# Reshaping a nanobody against an L7Ae family protein

The surface this nanobody covered had two parts: an exposed strand near the target's N-terminus, and a neighboring patch of helices with hydrophobic side chains at its center and polar ones at its rim. The target was a ribosomal protein L7Ae/L30e/S12e/Gadd45 domain-containing protein from an Acidobacteriota bacterium.

Target sequence: MTKDQAVASPETLFGFAVRARILLVGRDNIARARGRLHFVLVTEDLSANSRDEILEDFRHYPVVACYTSAELEKLLGVRNTKVVGFRKSTLAQSIYLALKEHRIHSPA

Starting nanobody: EVQLVESGGGLVQPGGSLRLSCAASGFTYSDILSSWVRQAPGKGLEWVSYIDVDGDTTNYADSVKGRFTISRDNSKNTLYLQMNSLRAEDTASYYCARLVLGDKVVLVWGQGTLVTVSS

Predicted starting complex, target first:
């Protein structure tokens, strides 16, 4: 049966994110964004110490914890990456809505 | 409830042009983005082009840059793909795909329109 609509899967949303070039990969690039991100994603396989550092550094953004680094490579084509920022856009907002149950931090 | 209908496909010689249209109807959703994807016979889906909701940001696959132009007419709720300098490797079924925001984010796509580029 051919479907003509479906709830968008993470694979679909992230494929669009790559094509729309809204991704900032890694802690240094995210720091340089100067508040222009909609949210930050960290991987589940990030160490507790590293996660605490990232939450402090980027406490002014919402932060979600989802996927392993290996899963991110499959979804986004990024290697050895545990932190990704999403530039403000309607697409970033829709990805955030899909992932907000995995949110571990909301800005004050 | 949202329907997309692609049109404008057909048989064309190499070097020719076609303009694809994608009309949308049945709305309670806010648009997020629109795109064209294609599937050549026996192959997987290939992303072709992207346009944001305002039409300000566009992007293209390397294989079509300089030859294809995506555009939208929000007054007609229609997405377009102008295809120039067509090549045999452009032969595919072309689908428009839109992300829309309702209660959830939904991907909507049409049944496709066939483009055949052959001598």
């Amino acid at each position: 049966m051919t479907k003509d609509q479906a709830v968008a899967s993470p694979e679909t949303l992230f494929g669009f994110a790559v094509r729309a070039r809204i991704l900032l990969v890694g802690r240094d690039n995210i720091a340089r964004a100067r508040g222009r991100l909609h949210f930050v994603l960290v991987t589940e396989d990030l160490s507790a110490n590293s996660r605490d550092e990232i939450l402090e550094d980027f406490r002014h953004y919402p932060v979600v914890a989802c996927y392993t680094s290996a899963e991110l490579e499959k979804l986004l084509g990024v290697r050895n990456t545990k932190v990704v920022g999403f530039r403000k856009s309607t697409l970033a907002q829709s990805i955030y809505l899909a992932l907000k149950e995995h949110r571990i931090h909301s800005p004050a | 409830e949202v329907q997309l209908v692609e049109s404008g496909g057909g048989l064309v010689q190499p070097g020719g042009s076609l303009r694809l249209s994608c009309a949308a109807s049945g709305f309670t959703y806010s648009d997020i983005l629109s795109s064209w994807v294609r599937q050549a016979p026996g192959k997987g889906l290939e992303w072709v082009s992207y346009i944001d909701v305002d039409g300000d940001t566009t992007n293209y696959a390397d294989s079509v840059k300089g030859r294809f132009t995506i555009s939208r007419d929000n007054s007609k709720n229609t997405l377009y793909l102008q295809m120039n300098s067509l090549r045999a490797e452009d032969t595919a079924s072309y689908y428009c795909a839109r992300l829309v925001l309702g209660d959830k984010v939904v991907l909507v796509w049409g049944q496709g329109t066939l483009v055949t580029v052959s001598s």

All structures and binding effects were computed, not measured, and could be mistaken. Each step made two substitutions in the reference, the best nanobody so far. Numbering ran sequentially along each chain, without an antibody scheme.

## Step 1: valine in place of Leu33, methionine in place of Leu99

Leu33, in the nanobody's CDR1 loop, touched target Phe16 and Leu91, while Leu99 in CDR3 touched target Leu13 and Phe16. The predicted interaction suffered. No reliable pose emerged, leaving it unclear which substitution was responsible.

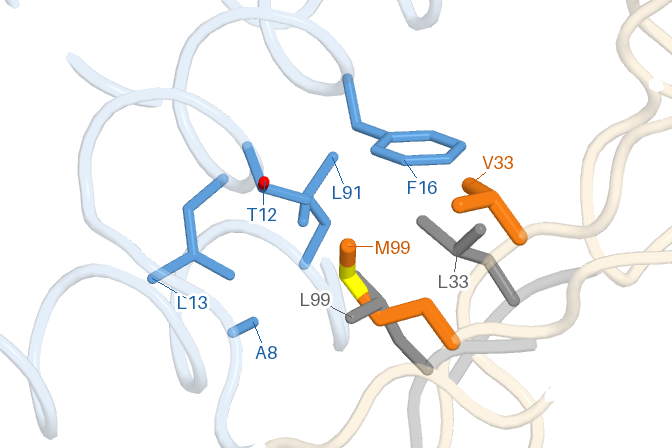
Positions 33 and 99 near target Leu13, Phe16 and Leu91, with old side chains gray, new ones orange and target residues blue. Dashes in these pictures mark polar contacts in a single prediction; the discussion ignores those that don't recur across predictions.

## Step 2: valine in place of Leu101, tryptophan in place of Lys104

In CDR3, Leu101 rested against target Leu97 and Lys104 against target Val7. The computed effect on binding was negative. The variant's placement was uncertain, but valine may have lacked reach, or tryptophan room.

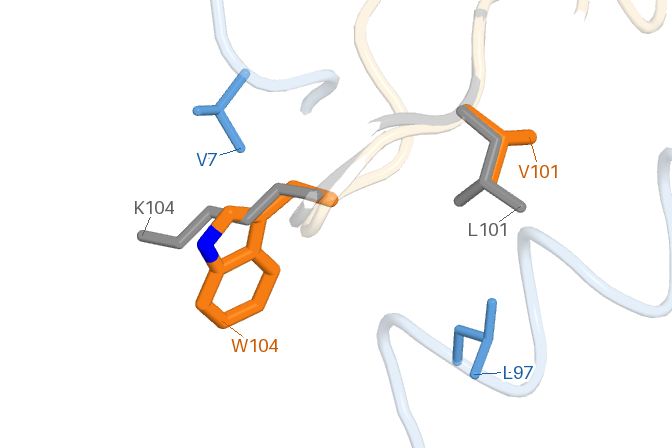
Val101 and Trp104 overlaid on the earlier pose, beside target Val7 and Leu97.

## Step 3: valine in place of Ile32, phenylalanine in place of Leu107

Ile32 in CDR1 contacted target Thr90 and Ser94. Leu107 in CDR3 touched target Phe16 and paired its backbone with target Ala6. The modelled complex seemed more loosely bound and had no dependable pose. An aromatic ring may have fitted poorly beside the paired strands.

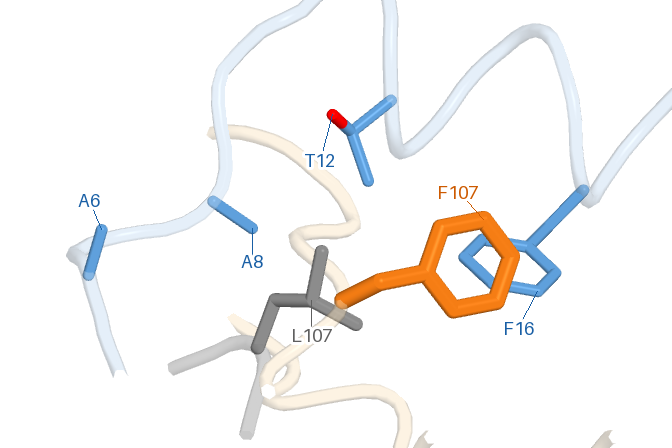
Phe107 overlaid on the earlier pose, near target Ala6 and Phe16.

## Step 4: glycine in place of Ser35, asparagine in place of Leu99

Ser35 in CDR1 only grazed target Phe16, whereas Leu99 lay against that ring and target Leu13. This form was predicted to perform worse than the reference. Its contacts were unresolved, though a polar amide would plausibly be unwelcome among such hydrophobic neighbors.

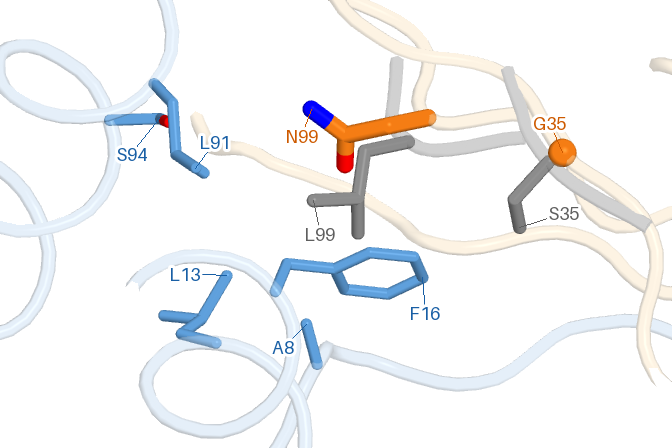
Gly35 and Asn99 overlaid on the earlier pose, near target Leu13 and Phe16.

## Step 5: glutamine in place of Leu101, proline in place of Leu107

Leu101 met target Leu97, and Leu107 met target Ala6 and Phe16. Predicted affinity was lost, and the pose became uncertain. Proline lacks a backbone amide hydrogen and suits strands poorly, so it may have disrupted the pairing.

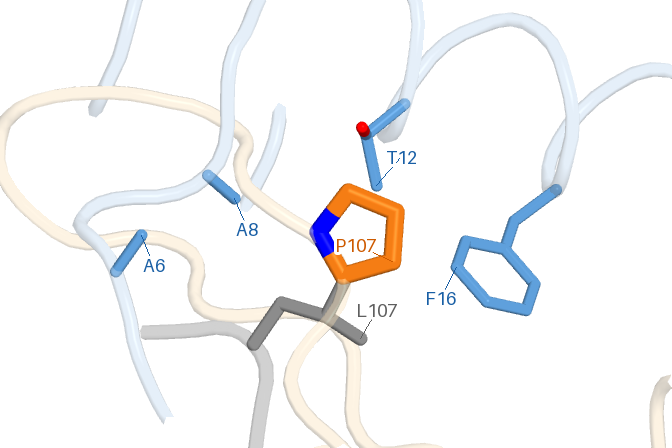
Pro107 overlaid on the earlier pose, near target Ala6 and Phe16.

## Step 6: threonine in place of Leu33, phenylalanine in place of Val105

Leu33 touched target Phe16 and Leu91. Val105 in CDR3 touched target Ser94 and shared a backbone hydrogen bond with target Ala8. Computed affinity went down. Without a trustworthy pose, added polarity at 33 and crowding at 105 both remained possible causes.

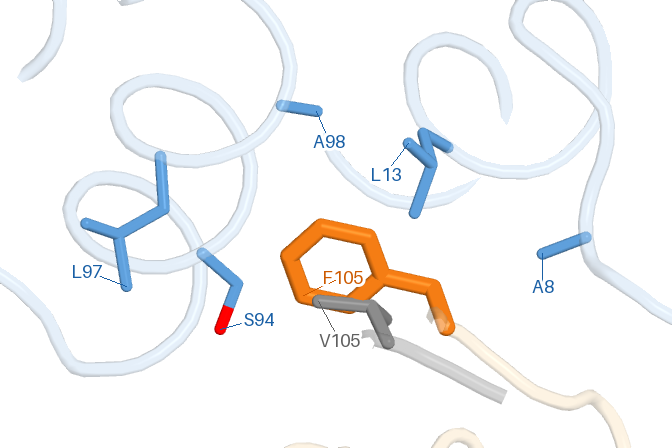
Phe105 near target Ala8, Ser94 and Leu97.

## Step 7: arginine in place of Lys104, tryptophan in place of Leu107

Lys104 lay on target Val7, and Leu107 bridged target Ala6 and Phe16. The modelled interaction suffered, with no settled placement. Since arginine preserved the charge, the bulky tryptophan seemed the likelier cause.

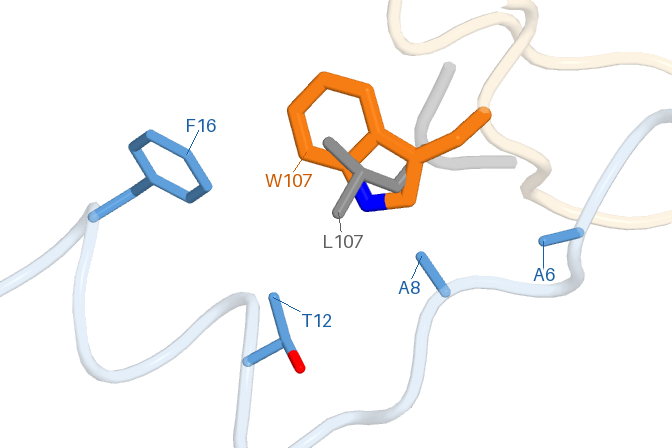
Trp107 near target Ala6, Thr12 and Phe16.

## Step 8: glutamate in place of Lys104, threonine in place of Val106

These CDR3 residues touched target Val7 and Gln5, respectively. The predicted effect was about neutral, so the starting design remained the reference. Glu104 still touched target Val7, Thr106 met target Ala6, and binder Trp109 lost packing along the strand. Charge at 104 apparently mattered little, unless the substitutions offset each other.

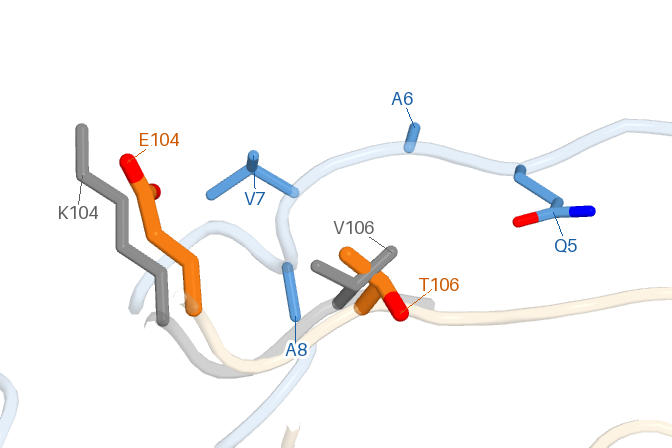
Glu104 and Thr106 along target Gln5, Ala6 and Val7.

## Step 9: arginine in place of Ser30, phenylalanine in place of Asp52

Neither Ser30 in CDR1 nor Asp52 in CDR2 consistently reached the target. The modelled complex seemed more tightly bound, and this variant became the reference.

Arg30 touched target Thr90 and hydrogen-bonded to target Gln93, while Phe52 settled against target Arg19, Ala20 and Leu91. Binder Trp47 and Tyr50 gained contact with target Phe16, although binder Ile32 lost its backbone bond to target Thr90. Putting two idle positions to work probably outweighed such losses, with the ring covering nonpolar surface that aspartate could not.

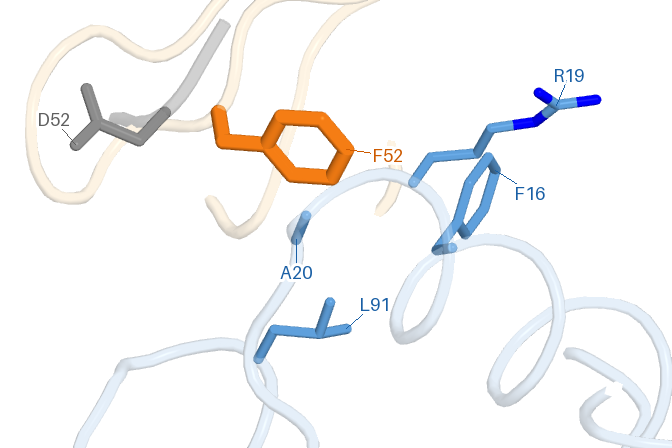
Phe52 near target Arg19, Ala20 and Leu91.

## Step 10: glutamine in place of Arg30, phenylalanine in place of Leu99

Arg30 engaged target Thr90 and Gln93, and Leu99 sat on target Leu13 and Phe16. This form was predicted to perform far worse than the reference and could not be placed reliably. Methionine, asparagine and phenylalanine at 99 had all accompanied setbacks, suggesting that leucine's shape mattered.

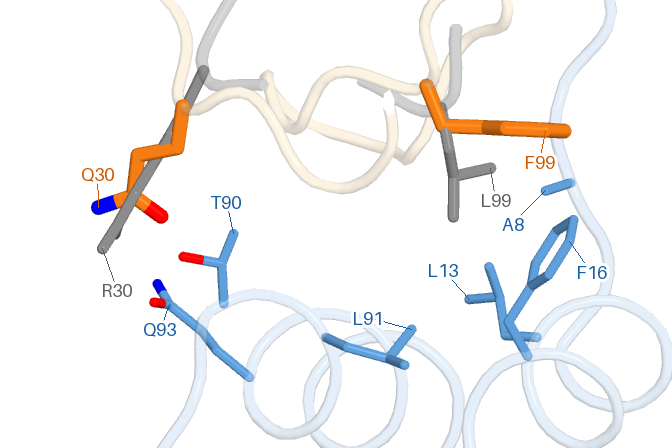
Gln30 and Phe99 with target Leu13, Phe16, Thr90 and Gln93.

## Step 11: arginine in place of Tyr50, serine in place of Asn59

In CDR2, Tyr50 leaned on target Phe16 and Asn59 brushed target Arg19. Much predicted affinity was lost, along with any clear pose. Arginine may have sacrificed aromatic packing while bringing a like charge toward target Arg19.

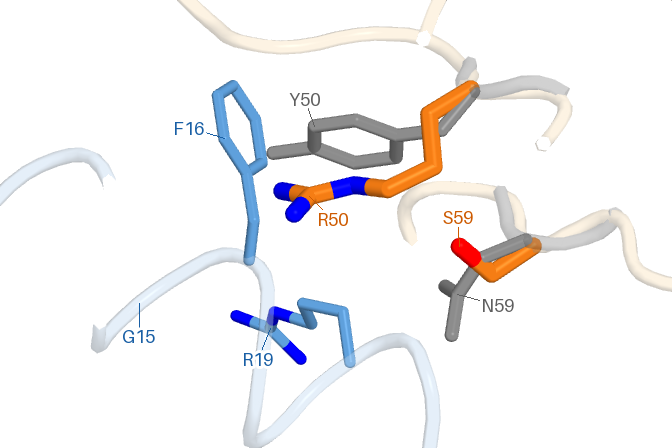
Arg50 and Ser59 overlaid on the earlier pose, near target Phe16 and Arg19.

## Step 12: valine in place of Leu33, leucine in place of Val106

Leu33 contacted target Phe16, and Val106 contacted target Gln5. Computed affinity went up, and both substitutions were kept. Those contacts survived, Leu106 also reached target Val7, and binder Phe52 picked up target Phe16, though a few contacts elsewhere disappeared. The longer leucine may have covered the strand better. Valine's acceptance here also cast suspicion on Met99 in step 1.

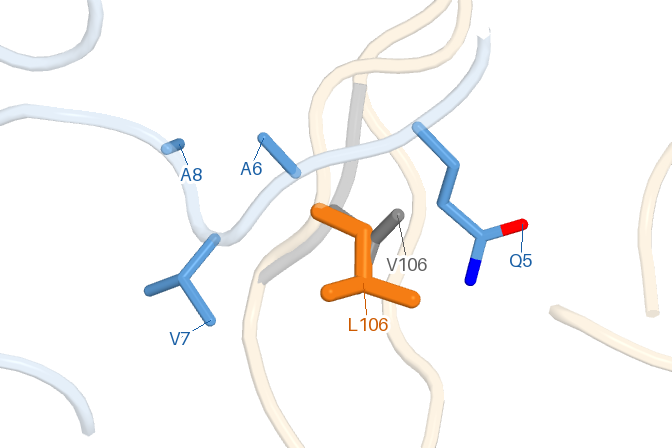
Leu106 beside target Gln5 and Val7.

## Step 13: glutamine in place of Tyr50, glycine in place of Leu107

Tyr50 lay against target Phe16 and Arg19, hydrogen-bonding to the latter. Leu107 paired with target Ala6 and touched target Thr12. The predicted interaction suffered badly, and no convincing pose remained. Both substitutions removed packing surface, and glycine's flexibility may have loosened the strand.

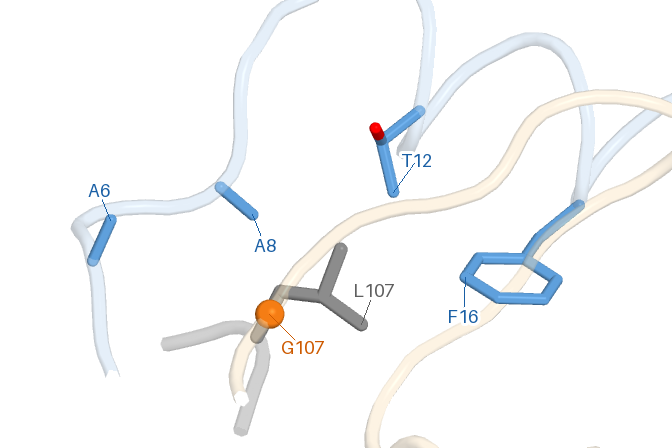
Gly107 overlaid on the earlier pose, near target Ala6 and Thr12.

## Step 14: valine in place of Ile32, glutamate in place of Asp54

Ile32 touched target Thr90 and Leu91. Asp54 in CDR2 touched target Ser89 and Thr90, hydrogen-bonding to the threonine's backbone and side chain. The computed effect was positive, giving a new reference.

Val32 kept the same partners, and Glu54 kept the hydrogen bonds but stopped packing against target Thr90. Binder Leu101 and Val105 gained target Gln93 and Leu97, respectively. A longer acid beside a smaller hydrophobic residue may have let the loops settle more comfortably.

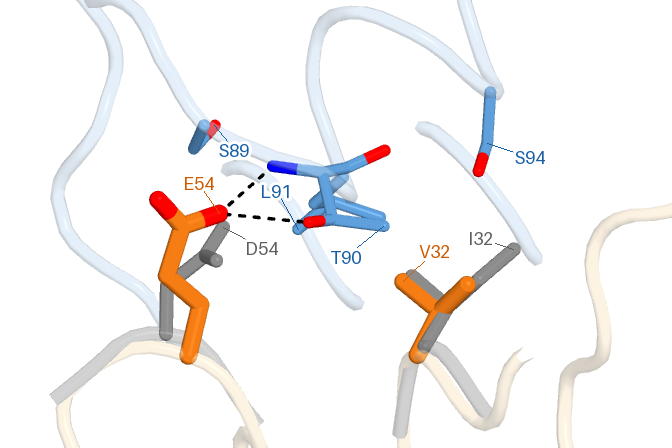
Val32 and Glu54 around target Ser89, Thr90 and Leu91.

## Step 15: lysine in place of Arg30, tyrosine in place of Leu101

Arg30 rested on target Thr90, and Leu101 on target Gln93 and Ser94. The modelled complex seemed more loosely bound. Lys30 scarcely reached target Thr90, while Tyr101 traded target Ser94 for Leu97. Either change could have outweighed the extra strand packing gained by binder Trp109.

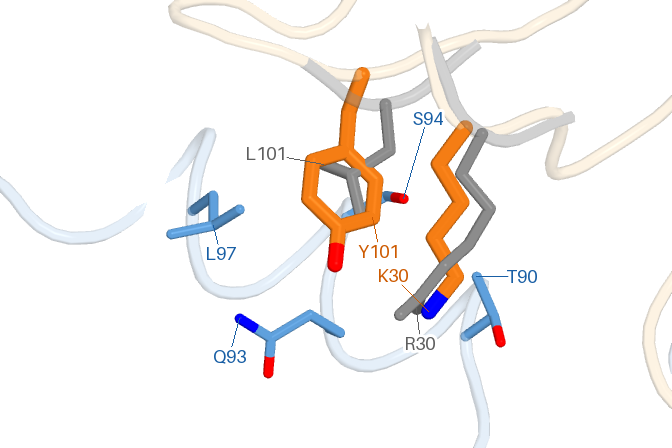
Lys30 and Tyr101 with target Thr90, Gln93 and Leu97.

## Step 16: tyrosine in place of both Asp103 and Val105

Asp103 in CDR3 skimmed target Leu97. Val105 paired with target Ala8 and touched target Ser94 and Leu97. This form was predicted to perform worse than the reference.

Tyr103 found no lasting partner. Tyr105 spread across the strand and helices but lost the backbone bond to target Ala8, and binder Trp109 lost its own to target Asp4. Broader packing apparently could not replace strand pairing.

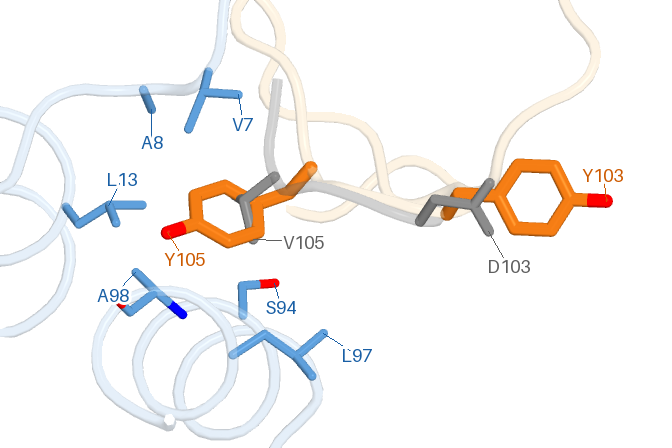
Tyr103 and Tyr105 with target Ala8, Leu13 and Leu97.

## Step 17: aspartate in place of Glu54, phenylalanine in place of Leu107

Glu54 touched target Ser89 and hydrogen-bonded to target Thr90, while Leu107 paired with target Ala6. Predicted affinity was lost. Both positions kept their bonds and Phe107 added target Phe16, but binder Asn59 lost its bond to the backbone of target Arg19. These mixed changes did not clearly explain the result.

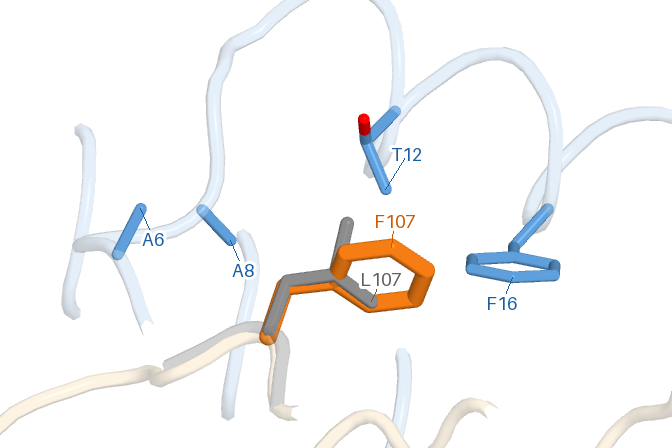
Phe107 near target Ala6, Thr12 and Phe16.

## Step 18: methionine in place of Val33, serine in place of Thr57

Val33 touched target Phe16, while Thr57 in CDR2 had no regular partner. Computed affinity went up, and both substitutions were kept. Met33 stayed on target Phe16, and Ser57 remained unengaged. Binder Val53, Val105 and Trp109 gained packing with target Thr90, Leu13 and Asp4, respectively, hinting at a small adjustment across the interface.

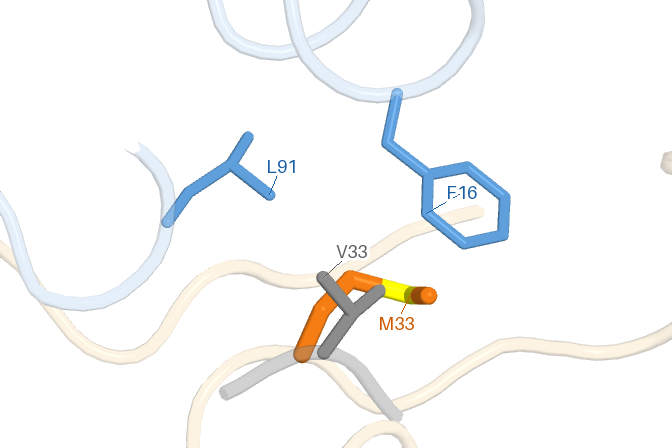
Met33 near target Phe16 and Leu91.

## What this target wanted

The best design came from step 18 and was predicted to bind far better than the start. It carried Arg30, Val32, Met33, Phe52, Glu54, Ser57 and Leu106, none of them tested alone.

Final nanobody: EVQLVESGGGLVQPGGSLRLSCAASGFTYRDVMSSWVRQAPGKGLEWVSYIFVEGDSTNYADSVKGRFTISRDNSKNTLYLQMNSLRAEDTASYYCARLVLGDKVLLVWGQGTLVTVSS

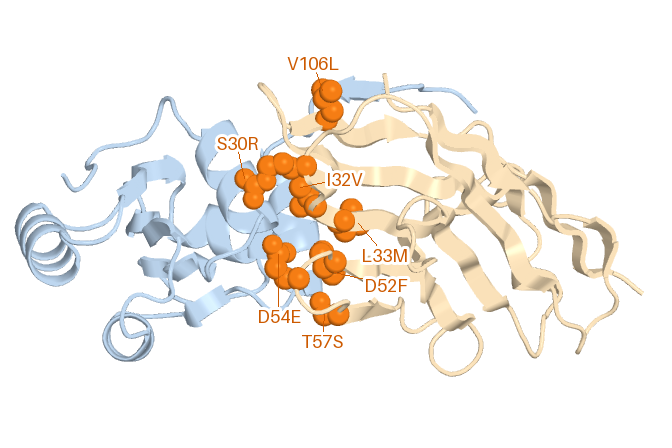
The final complex, with the target pale blue, the binder pale orange and substituted side chains as orange spheres.

The predictions favored a binder whose backbone at 105, 107 and 109 paired with target Ala8, Ala6 and Asp4. Moderate aliphatic side chains suited this region: valine at 105 and leucine at 99, 101, 106 and 107.

Around target Phe16, they favored aromatic binder residues at 47, 50 and 52, with a nonpolar side chain such as methionine at 33. At the rim, they favored hydrogen bonds from binder Arg30, Glu54 and Asn59 to target Gln93, Thr90 and Arg19, respectively, alongside a compact valine at 32.

The predictions argued against aromatic rings at binder positions 99, 101, 105 and 107, proline or glycine at 107, and giving up Leu99 or Tyr50. Extra contacts appeared to be a poor trade when they cost backbone pairing.